The target is a YCII-related domain-containing protein from Hymenobacter.

Target sequence: MCHPFPRQMKKVHLFLMLSGLVLSSAPGALAQRKASAAATAGRQQARQVRDLAAQTTYYMVLLKAPKDPETNIEAAASVRAAHMAFLQQLRQEGKLALAGSCPGADQNLHSMYLLKVTDLAAAQVLTATDPSVKLGRLTAEVYPWVGQTSGKL

Starting minibinder sequence: SSREEDMERAFEALMRILRLLERGKKRAARRVYRRTARKVKDPGAASFLRAMFRAFMRRNGYPADDD

A model of the two together, with the target as the first chain:
């Protein structure tokens, strides 16, 4: 059984979501949406161009254990603690969108996280500084994904 | 279902999918993908789920195009 780590959405964020529901219910919001649609072909083309330009690339990092895992329990715990501190630092810097691991799971997949950084080179450099990767306890694979900038993660 | 909720849903499903794929359980992984895709309403999260699912399928030696 795998759990995302950690599922920490701040209550302030949930409050903003509820405020969005109020805006959705407003009659003016519906009329505004229809009026924008009626102002037609040139605006539709401009919106499509704007949406393409408003993209952000994210990097999914997979951390895999080797077939011959570390057998020293104390050493493994020390590396795991350093890895968790590394992820917490990334979250504080706004570079970590999502993270999770599979406790008690197959040693092939250990954990994965989603980075918000400027390019693939930045993601690879940052991932290489992960203590678990740097010390050779896990290996990293990186997969880019392009998302919308307005997609508020 | 907000975009963030859909992104978390997609991310959780992708972890399950990858574990199933690594155990050779391709059909179970597709089932998780399809059920998750029906629940995810945000277009950005759906794009994320699809792109990563296709990447994980290829990574594990399976065809990616069975939508």

All structures and effects on binding described here are computed predictions, not laboratory measurements.

## Mutant 1

Three binder swaps, R to E at position 3, D to N at position 42 and R to E at position 59, decrease predicted affinity sharply from that of the starting design, which remains the incumbent. Originally, binder R3 hydrogen-bonds to the backbone of target S150, while binder R59 lies against target L62 and Y143 and forms a salt bridge with E141. Binder D42 has no steady contact. The mutant cannot be placed reliably, but a glutamate at position 59 would plausibly repel target E141.

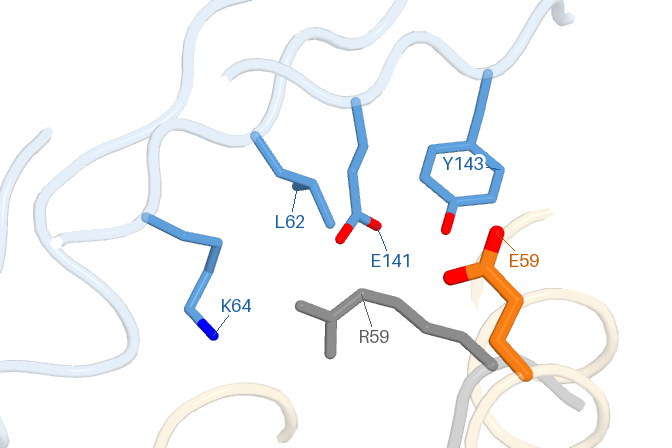
R to E at position 59, overlaid on the earlier pose near target L62, K64, E141 and Y143, with the old side chain gray, the new one orange and target residues blue. Here and below, any dashes link polar atoms that lie close in one sampled model; the discussion ignores those that don't recur across predictions.

## Mutant 2

With E to D at position 8, F to Y at position 48 and A to S at position 51, predicted affinity decreases greatly. In the incumbent, binder F48 sits among target M60, L114 and W145, whereas binder E8 and A51 only graze the target. Adding hydroxyl groups to this nonpolar patch may be costly, though the mutant has no dependable pose to show it.

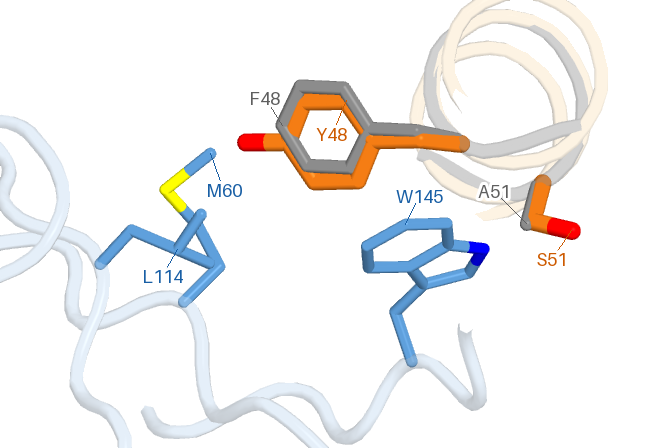
F to Y at position 48 and A to S at position 51, overlaid on the earlier pose with target M60, L114 and W145.

## Mutant 3

Swapping M to Q at position 15 and F to M at position 56 brings a large decrease in predicted affinity and leaves the pose uncertain. Binder M15 had rested on target G100 and M112, and binder F56 on target L62. Glutamine is more polar than methionine, and methionine lacks phenylalanine's flat ring, so either swap could weaken hydrophobic packing.

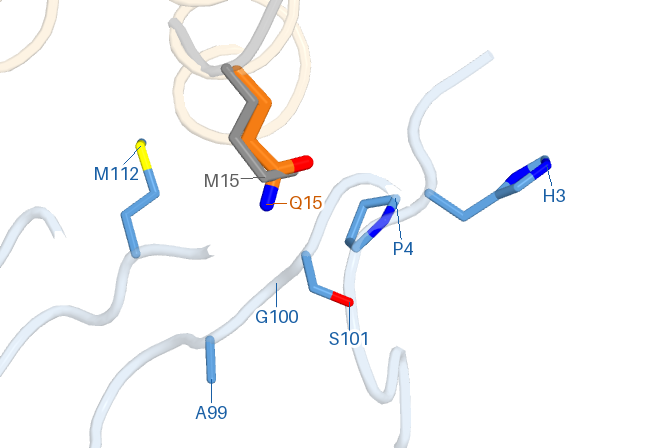
M to Q at position 15, overlaid on the earlier pose near target G100, S101 and M112.

## Mutant 4

With E to T at position 12 and G to F at position 44, predicted affinity increases greatly, and this mutant becomes the incumbent. Binder G44 had only brushed target W145, whereas F44 packs against both W145 and Y58 on the target's strands. Binder T12 meets target P4, where E12 had no steady partner. Elsewhere, binder M15 gains target C2 and binder M7 loses target W145. Covering aromatic surface with a new ring is a likely benefit, but neither swap is tested alone.

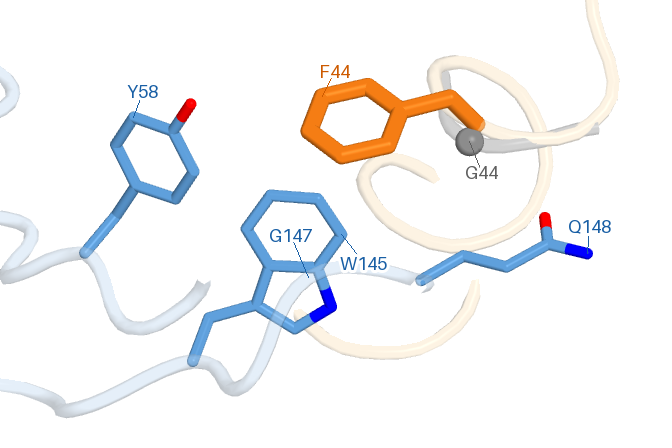
G to F at position 44, with target Y58, W145, G147 and Q148.

## Mutant 5

Two swaps, R to K at position 19 and R to K at position 59, decrease predicted affinity steeply. Binder K59 retains the salt bridge to target E141 but loses arginine's packing against target L62 and Y143 and its hydrogen bond to Y143. Either residue at binder position 19 only skims the loop around target P103. Since charge is conserved, arginine's reach and broad guanidinium group appear to matter at one or both sites.

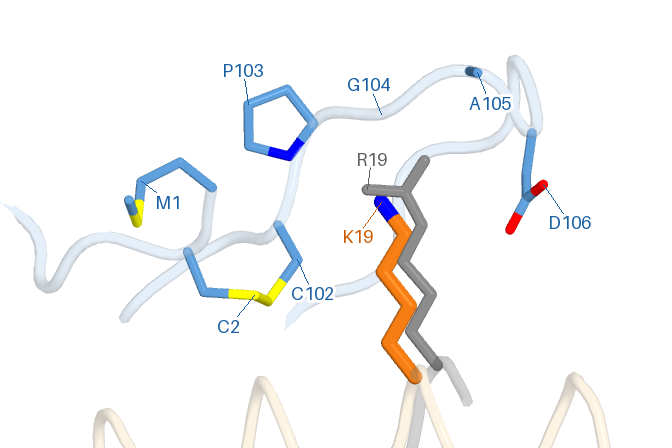
R to K at position 19, with target M1, C2, C102 and P103.

## Mutant 6

This mutant carries L to A at position 18 and R to W at position 19, and its predicted affinity decreases sharply. Binder L18 spans target L62 and L109, but A18 reaches only L62. Binder W19 makes just glancing contact with target N108, L109 and H110. Binder R59 also loses its packing against target L62 and its hydrogen bond to Y143. New contacts from binder E22, M52 and A55 apparently fail to compensate.

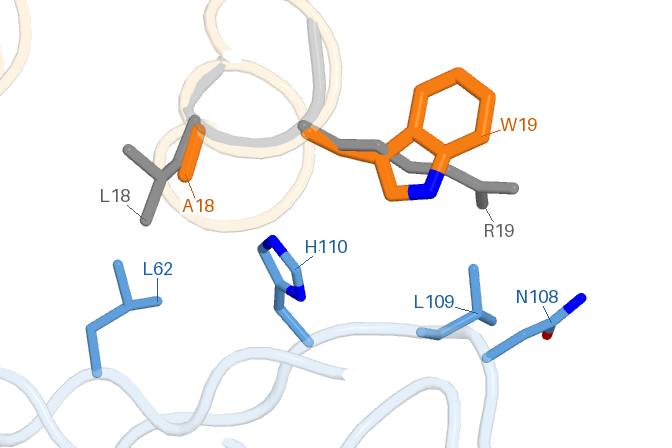
L to A at position 18 and R to W at position 19, with the old binder overlaid on the new pose near target L62, N108, L109 and H110.

## Mutant 7

Combining M to H at position 15, E to R at position 22 and M to I at position 52 greatly decreases predicted affinity. In the incumbent, binder M15 nestles among target C2, H3, P4, G100, C102 and M112. Binder E22 hydrogen-bonds to the backbone of target L109, and binder M52 covers target M60 and W145. No reliable pose emerges, but a polar histidine ring or a branched isoleucine may fit poorly where methionine had settled.

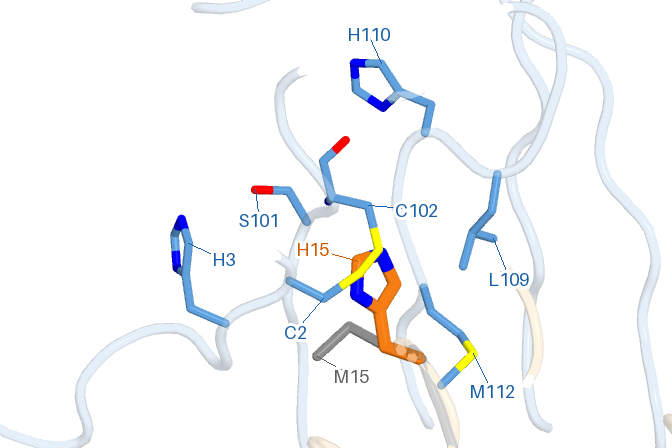
M to H at position 15, overlaid on the earlier pose near target C2, H3, C102 and M112.

## Mutant 8

After M to F at position 15, E to T at position 22 and S to W at position 47, predicted affinity shows a large decrease, and the binder's placement is unresolved. Phenylalanine keeps position 15 nonpolar but may be too bulky beside target G100 and M112. Threonine may fall short of target L109, and tryptophan could crowd target W145, which binder S47 only grazed. These possibilities cannot be separated.

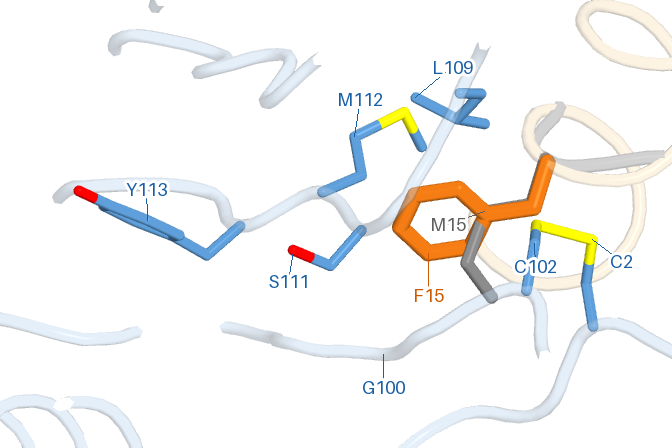
M to F at position 15, overlaid on the earlier pose near target C2, G100, C102 and M112.

## Mutant 9

Swapping S to T at position 2, S to D at position 47 and M to F at position 52 increases predicted affinity, and all three swaps pass into the new incumbent. Binder F52 keeps methionine's contacts with target M60 and W145 and adds Y143. Binder position 2 still has no steady partner, and position 47 still only brushes target W145. A ring bridging the target's aromatic side chains is the likeliest explanation, although its effect is not isolated.

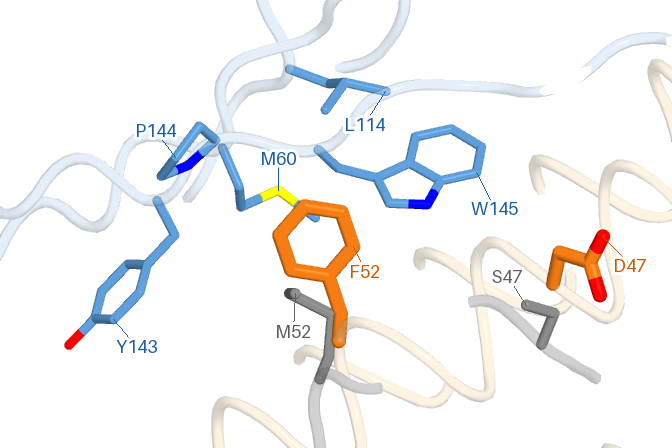
M to F at position 52 and S to D at position 47, with target M60, Y143 and W145.

## Mutant 10

With E to D at position 4 and F to Q at position 11, predicted affinity decreases steeply, and no trustworthy pose remains. Binder E4 has no steady target contact, but binder F11 is surrounded by target M60, L98, A99, M112 and Y113. A polar amide probably cannot replace the ring in this hydrophobic pocket.

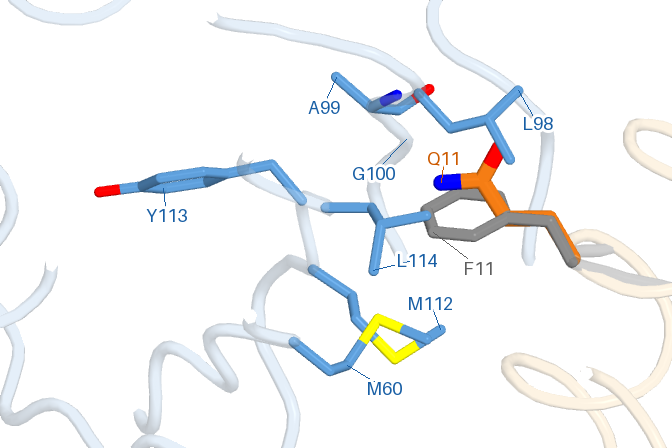
F to Q at position 11, overlaid on the earlier pose with target M60, L98, A99, M112 and Y113.

## Mutant 11

Together, F to G at position 11, A to P at position 51 and F to L at position 52 decrease predicted affinity greatly. The complex is poorly defined, and each swap offers a possible cause. Glycine would empty the pocket that binder F11 fills, proline could distort the binder's third helix where A51 meets target W145, and leucine offers less surface to target M60, Y143 and W145.

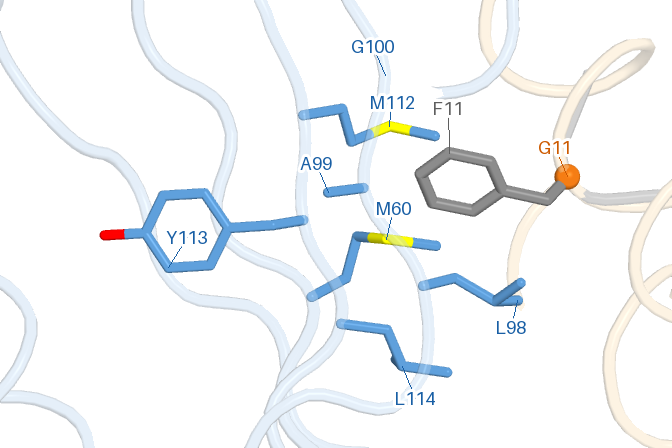
F to G at position 11, overlaid on the earlier pose with target M60, L98, M112 and Y113.

## Mutant 12

Swapping F to I at position 44 and F to K at position 52 leaves predicted affinity about unchanged, and the incumbent stays. The binder, however, adopts a different pose. Its position 44 moves from target Y58, W145 and G147 to Q107 and L109. Binder K52 leaves the aromatic patch, hydrogen-bonding to the backbones of target S101 and L153. The tie therefore says little about whether these side chains suit the original sites.

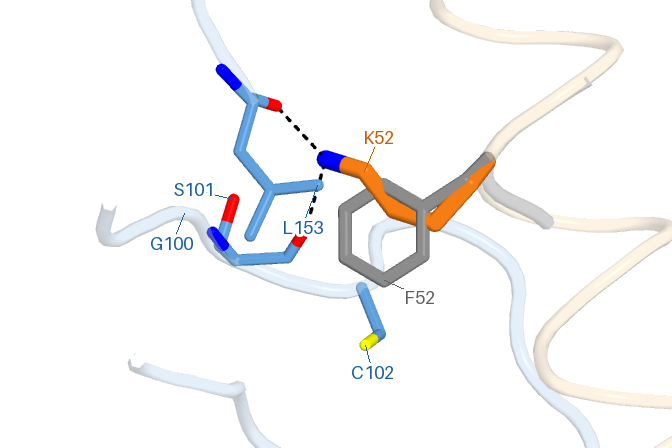
F to K at position 52, with the old binder overlaid on the new pose near target G100, S101, C102 and L153.

## Mutant 13

The pair R to Y at position 19 and F to W at position 48 gives a large decrease in predicted affinity. In this incumbent, binder R19 hydrogen-bonds to target Q107, whereas Y19 finds no steady partner. Binder W48 touches target M60, L114 and W145 just as F48 does. Elsewhere, binder M15 loses target H3, binder E22 its bond to target L109, and binder R59 its packing against target Y143. Losing the arginine, accommodating the larger ring, or both may loosen the interface.

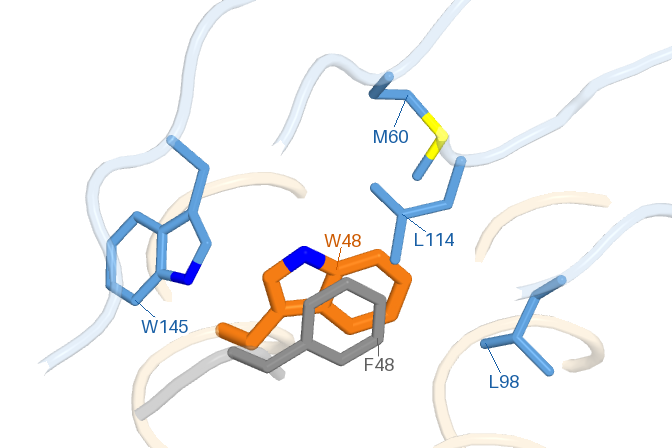
F to W at position 48, with target M60, L98, L114 and W145.

## Mutant 14

With M to R at position 15 and F to K at position 52, predicted affinity decreases sharply, and the binder finds no convincing placement. Both swaps put charge where nonpolar side chains had packed, around target C102 and M112 and around target M60 and W145, respectively. Binder K52 is tolerated in the rearranged mutant 12, which casts suspicion on R15, although that mutant also differs at position 44.

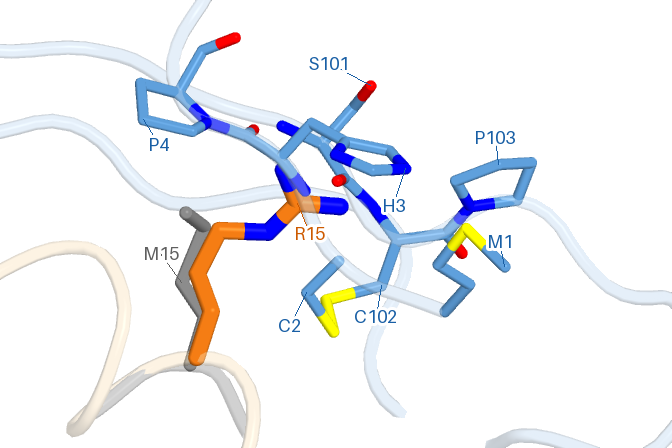
M to R at position 15, overlaid on the earlier pose near target C2, H3, S101 and C102.

## Mutant 15

This mutant combines F to V at position 11, M to I at position 15 and E to T at position 22, and predicted affinity decreases greatly. Its pose is uncertain. Valine probably underfills the pocket lined by target M60, L98 and Y113, and isoleucine lacks methionine's reach toward target C2 and C102. All three new residues are also beta-branched, which could destabilize the binder's first helix.

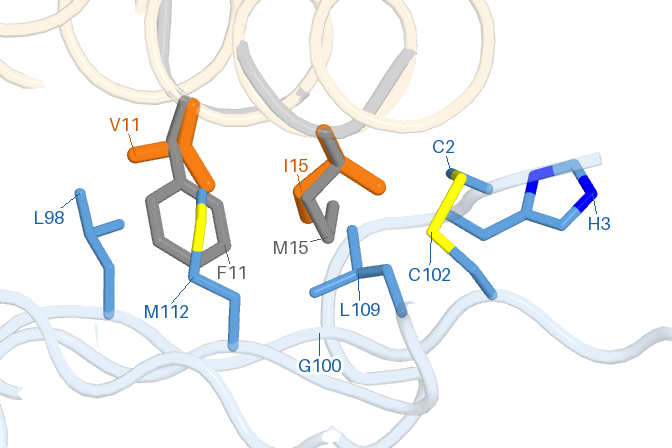
M to I at position 15 and F to V at position 11, overlaid on the earlier pose near target C2, L98, C102 and M112.

## Mutant 16

After L to V at position 18, E to M at position 22 and D to G at position 65, predicted affinity holds roughly steady, and the swaps are not kept. Binder V18 still spans target L62 and L109, unlike the earlier alanine. Binder M22 gives up the backbone hydrogen bond to target L109 but lies against target K64, N108 and L109, suggesting that this bond is replaceable. Binder position 65 has no steady contact either way.

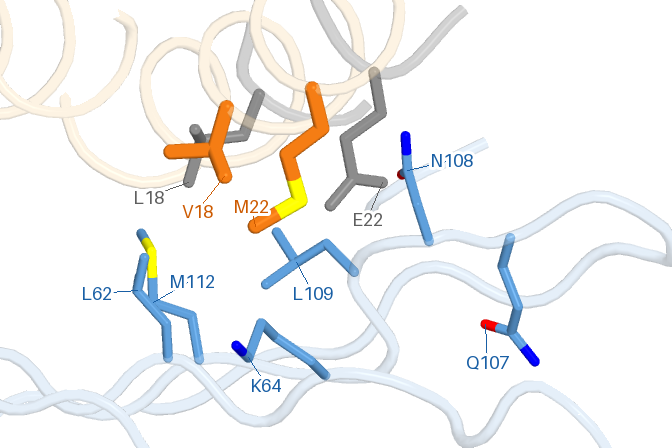
E to M at position 22 and L to V at position 18, with target L62, K64, N108 and L109.

## Mutant 17

Swapping L to I at position 14 and F to K at position 48 decreases predicted affinity and shifts the pose. Binder K48 hydrogen-bonds with target W145 and touches V146, but loses phenylalanine's contacts with target M60 and L114. Binder F44 also slips off target W145. Although binder I14 packs more closely against target M60 and M112, that seems not to offset the lost aromatic packing.

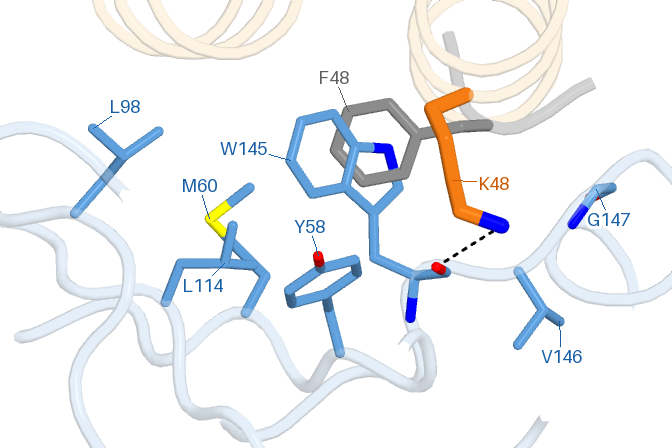
F to K at position 48, with target M60, L114, W145 and V146.

## Mutant 18

With E to R at position 4, E to I at position 8 and F to Y at position 56, predicted affinity decreases. Binder Y56 keeps target L62 but trades M112 for Y143, while binder R59 loses target L62. Binder I8 lacks glutamate's contact with target P4, and binder R4 only skims target L153. The added hydroxyl may disturb local packing, though the other swaps could contribute.

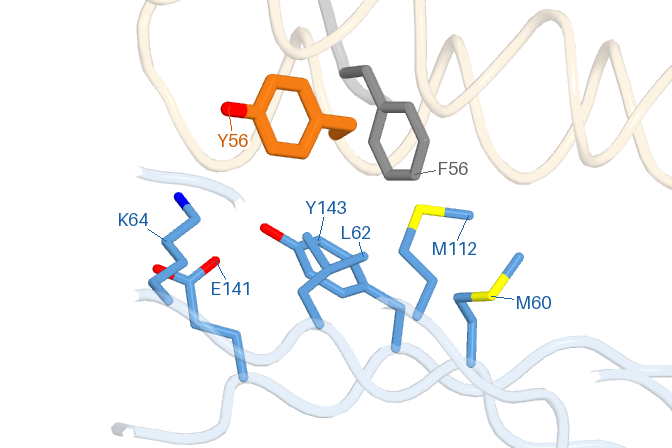
F to Y at position 56, with target L62, M112 and Y143.

## What the predictions favor

The best design overall is mutant 9, whose predicted affinity is greatly increased over the start. It carries S to T at position 2, E to T at position 12, G to F at position 44, S to D at position 47 and M to F at position 52.

Final sequence: STREEDMERAFTALMRILRLLERGKKRAARRVYRRTARKVKDPFAADFLRAFFRAFMRRNGYPADDD

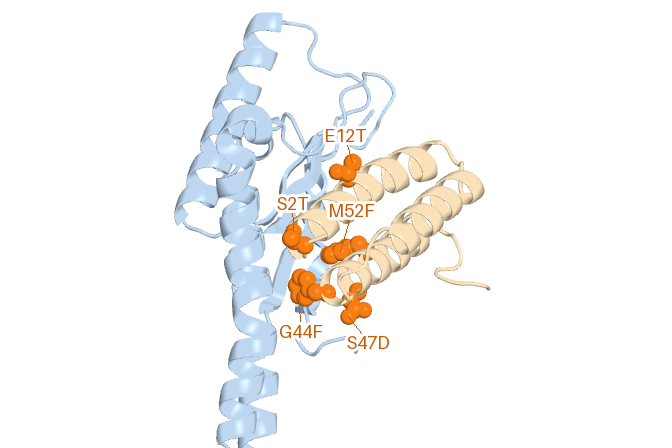
The final complex, with the target pale blue, the binder pale orange and side chains that differ from the start as orange spheres.

The predictions favor a hydrophobic face, formed by the binder's first and third helices, laid across the target's strands. Because every mutant combines swaps, preferences at single positions are inferences. On the first helix, they point to phenylalanine at position 11 for the pocket around target M60 and Y113, flexible methionine at 15, and an aliphatic residue at 18 large enough to span target L62 and L109. On the third, they favor phenylalanines at 44, 48 and 52 around target W145, and another at 56 against target L62 and M112.

At the rim, arginine is favored at binder position 59, beside target E141 and Y143, and at position 19, near target Q107, while position 22 accepts glutamate or methionine. The predictions argue against polar or smaller residues at binder position 11, any tested replacement at 15, hydroxyls at 48 or 56, extra bulk or charge at 48, proline within the third helix, and treating lysine as equivalent to arginine.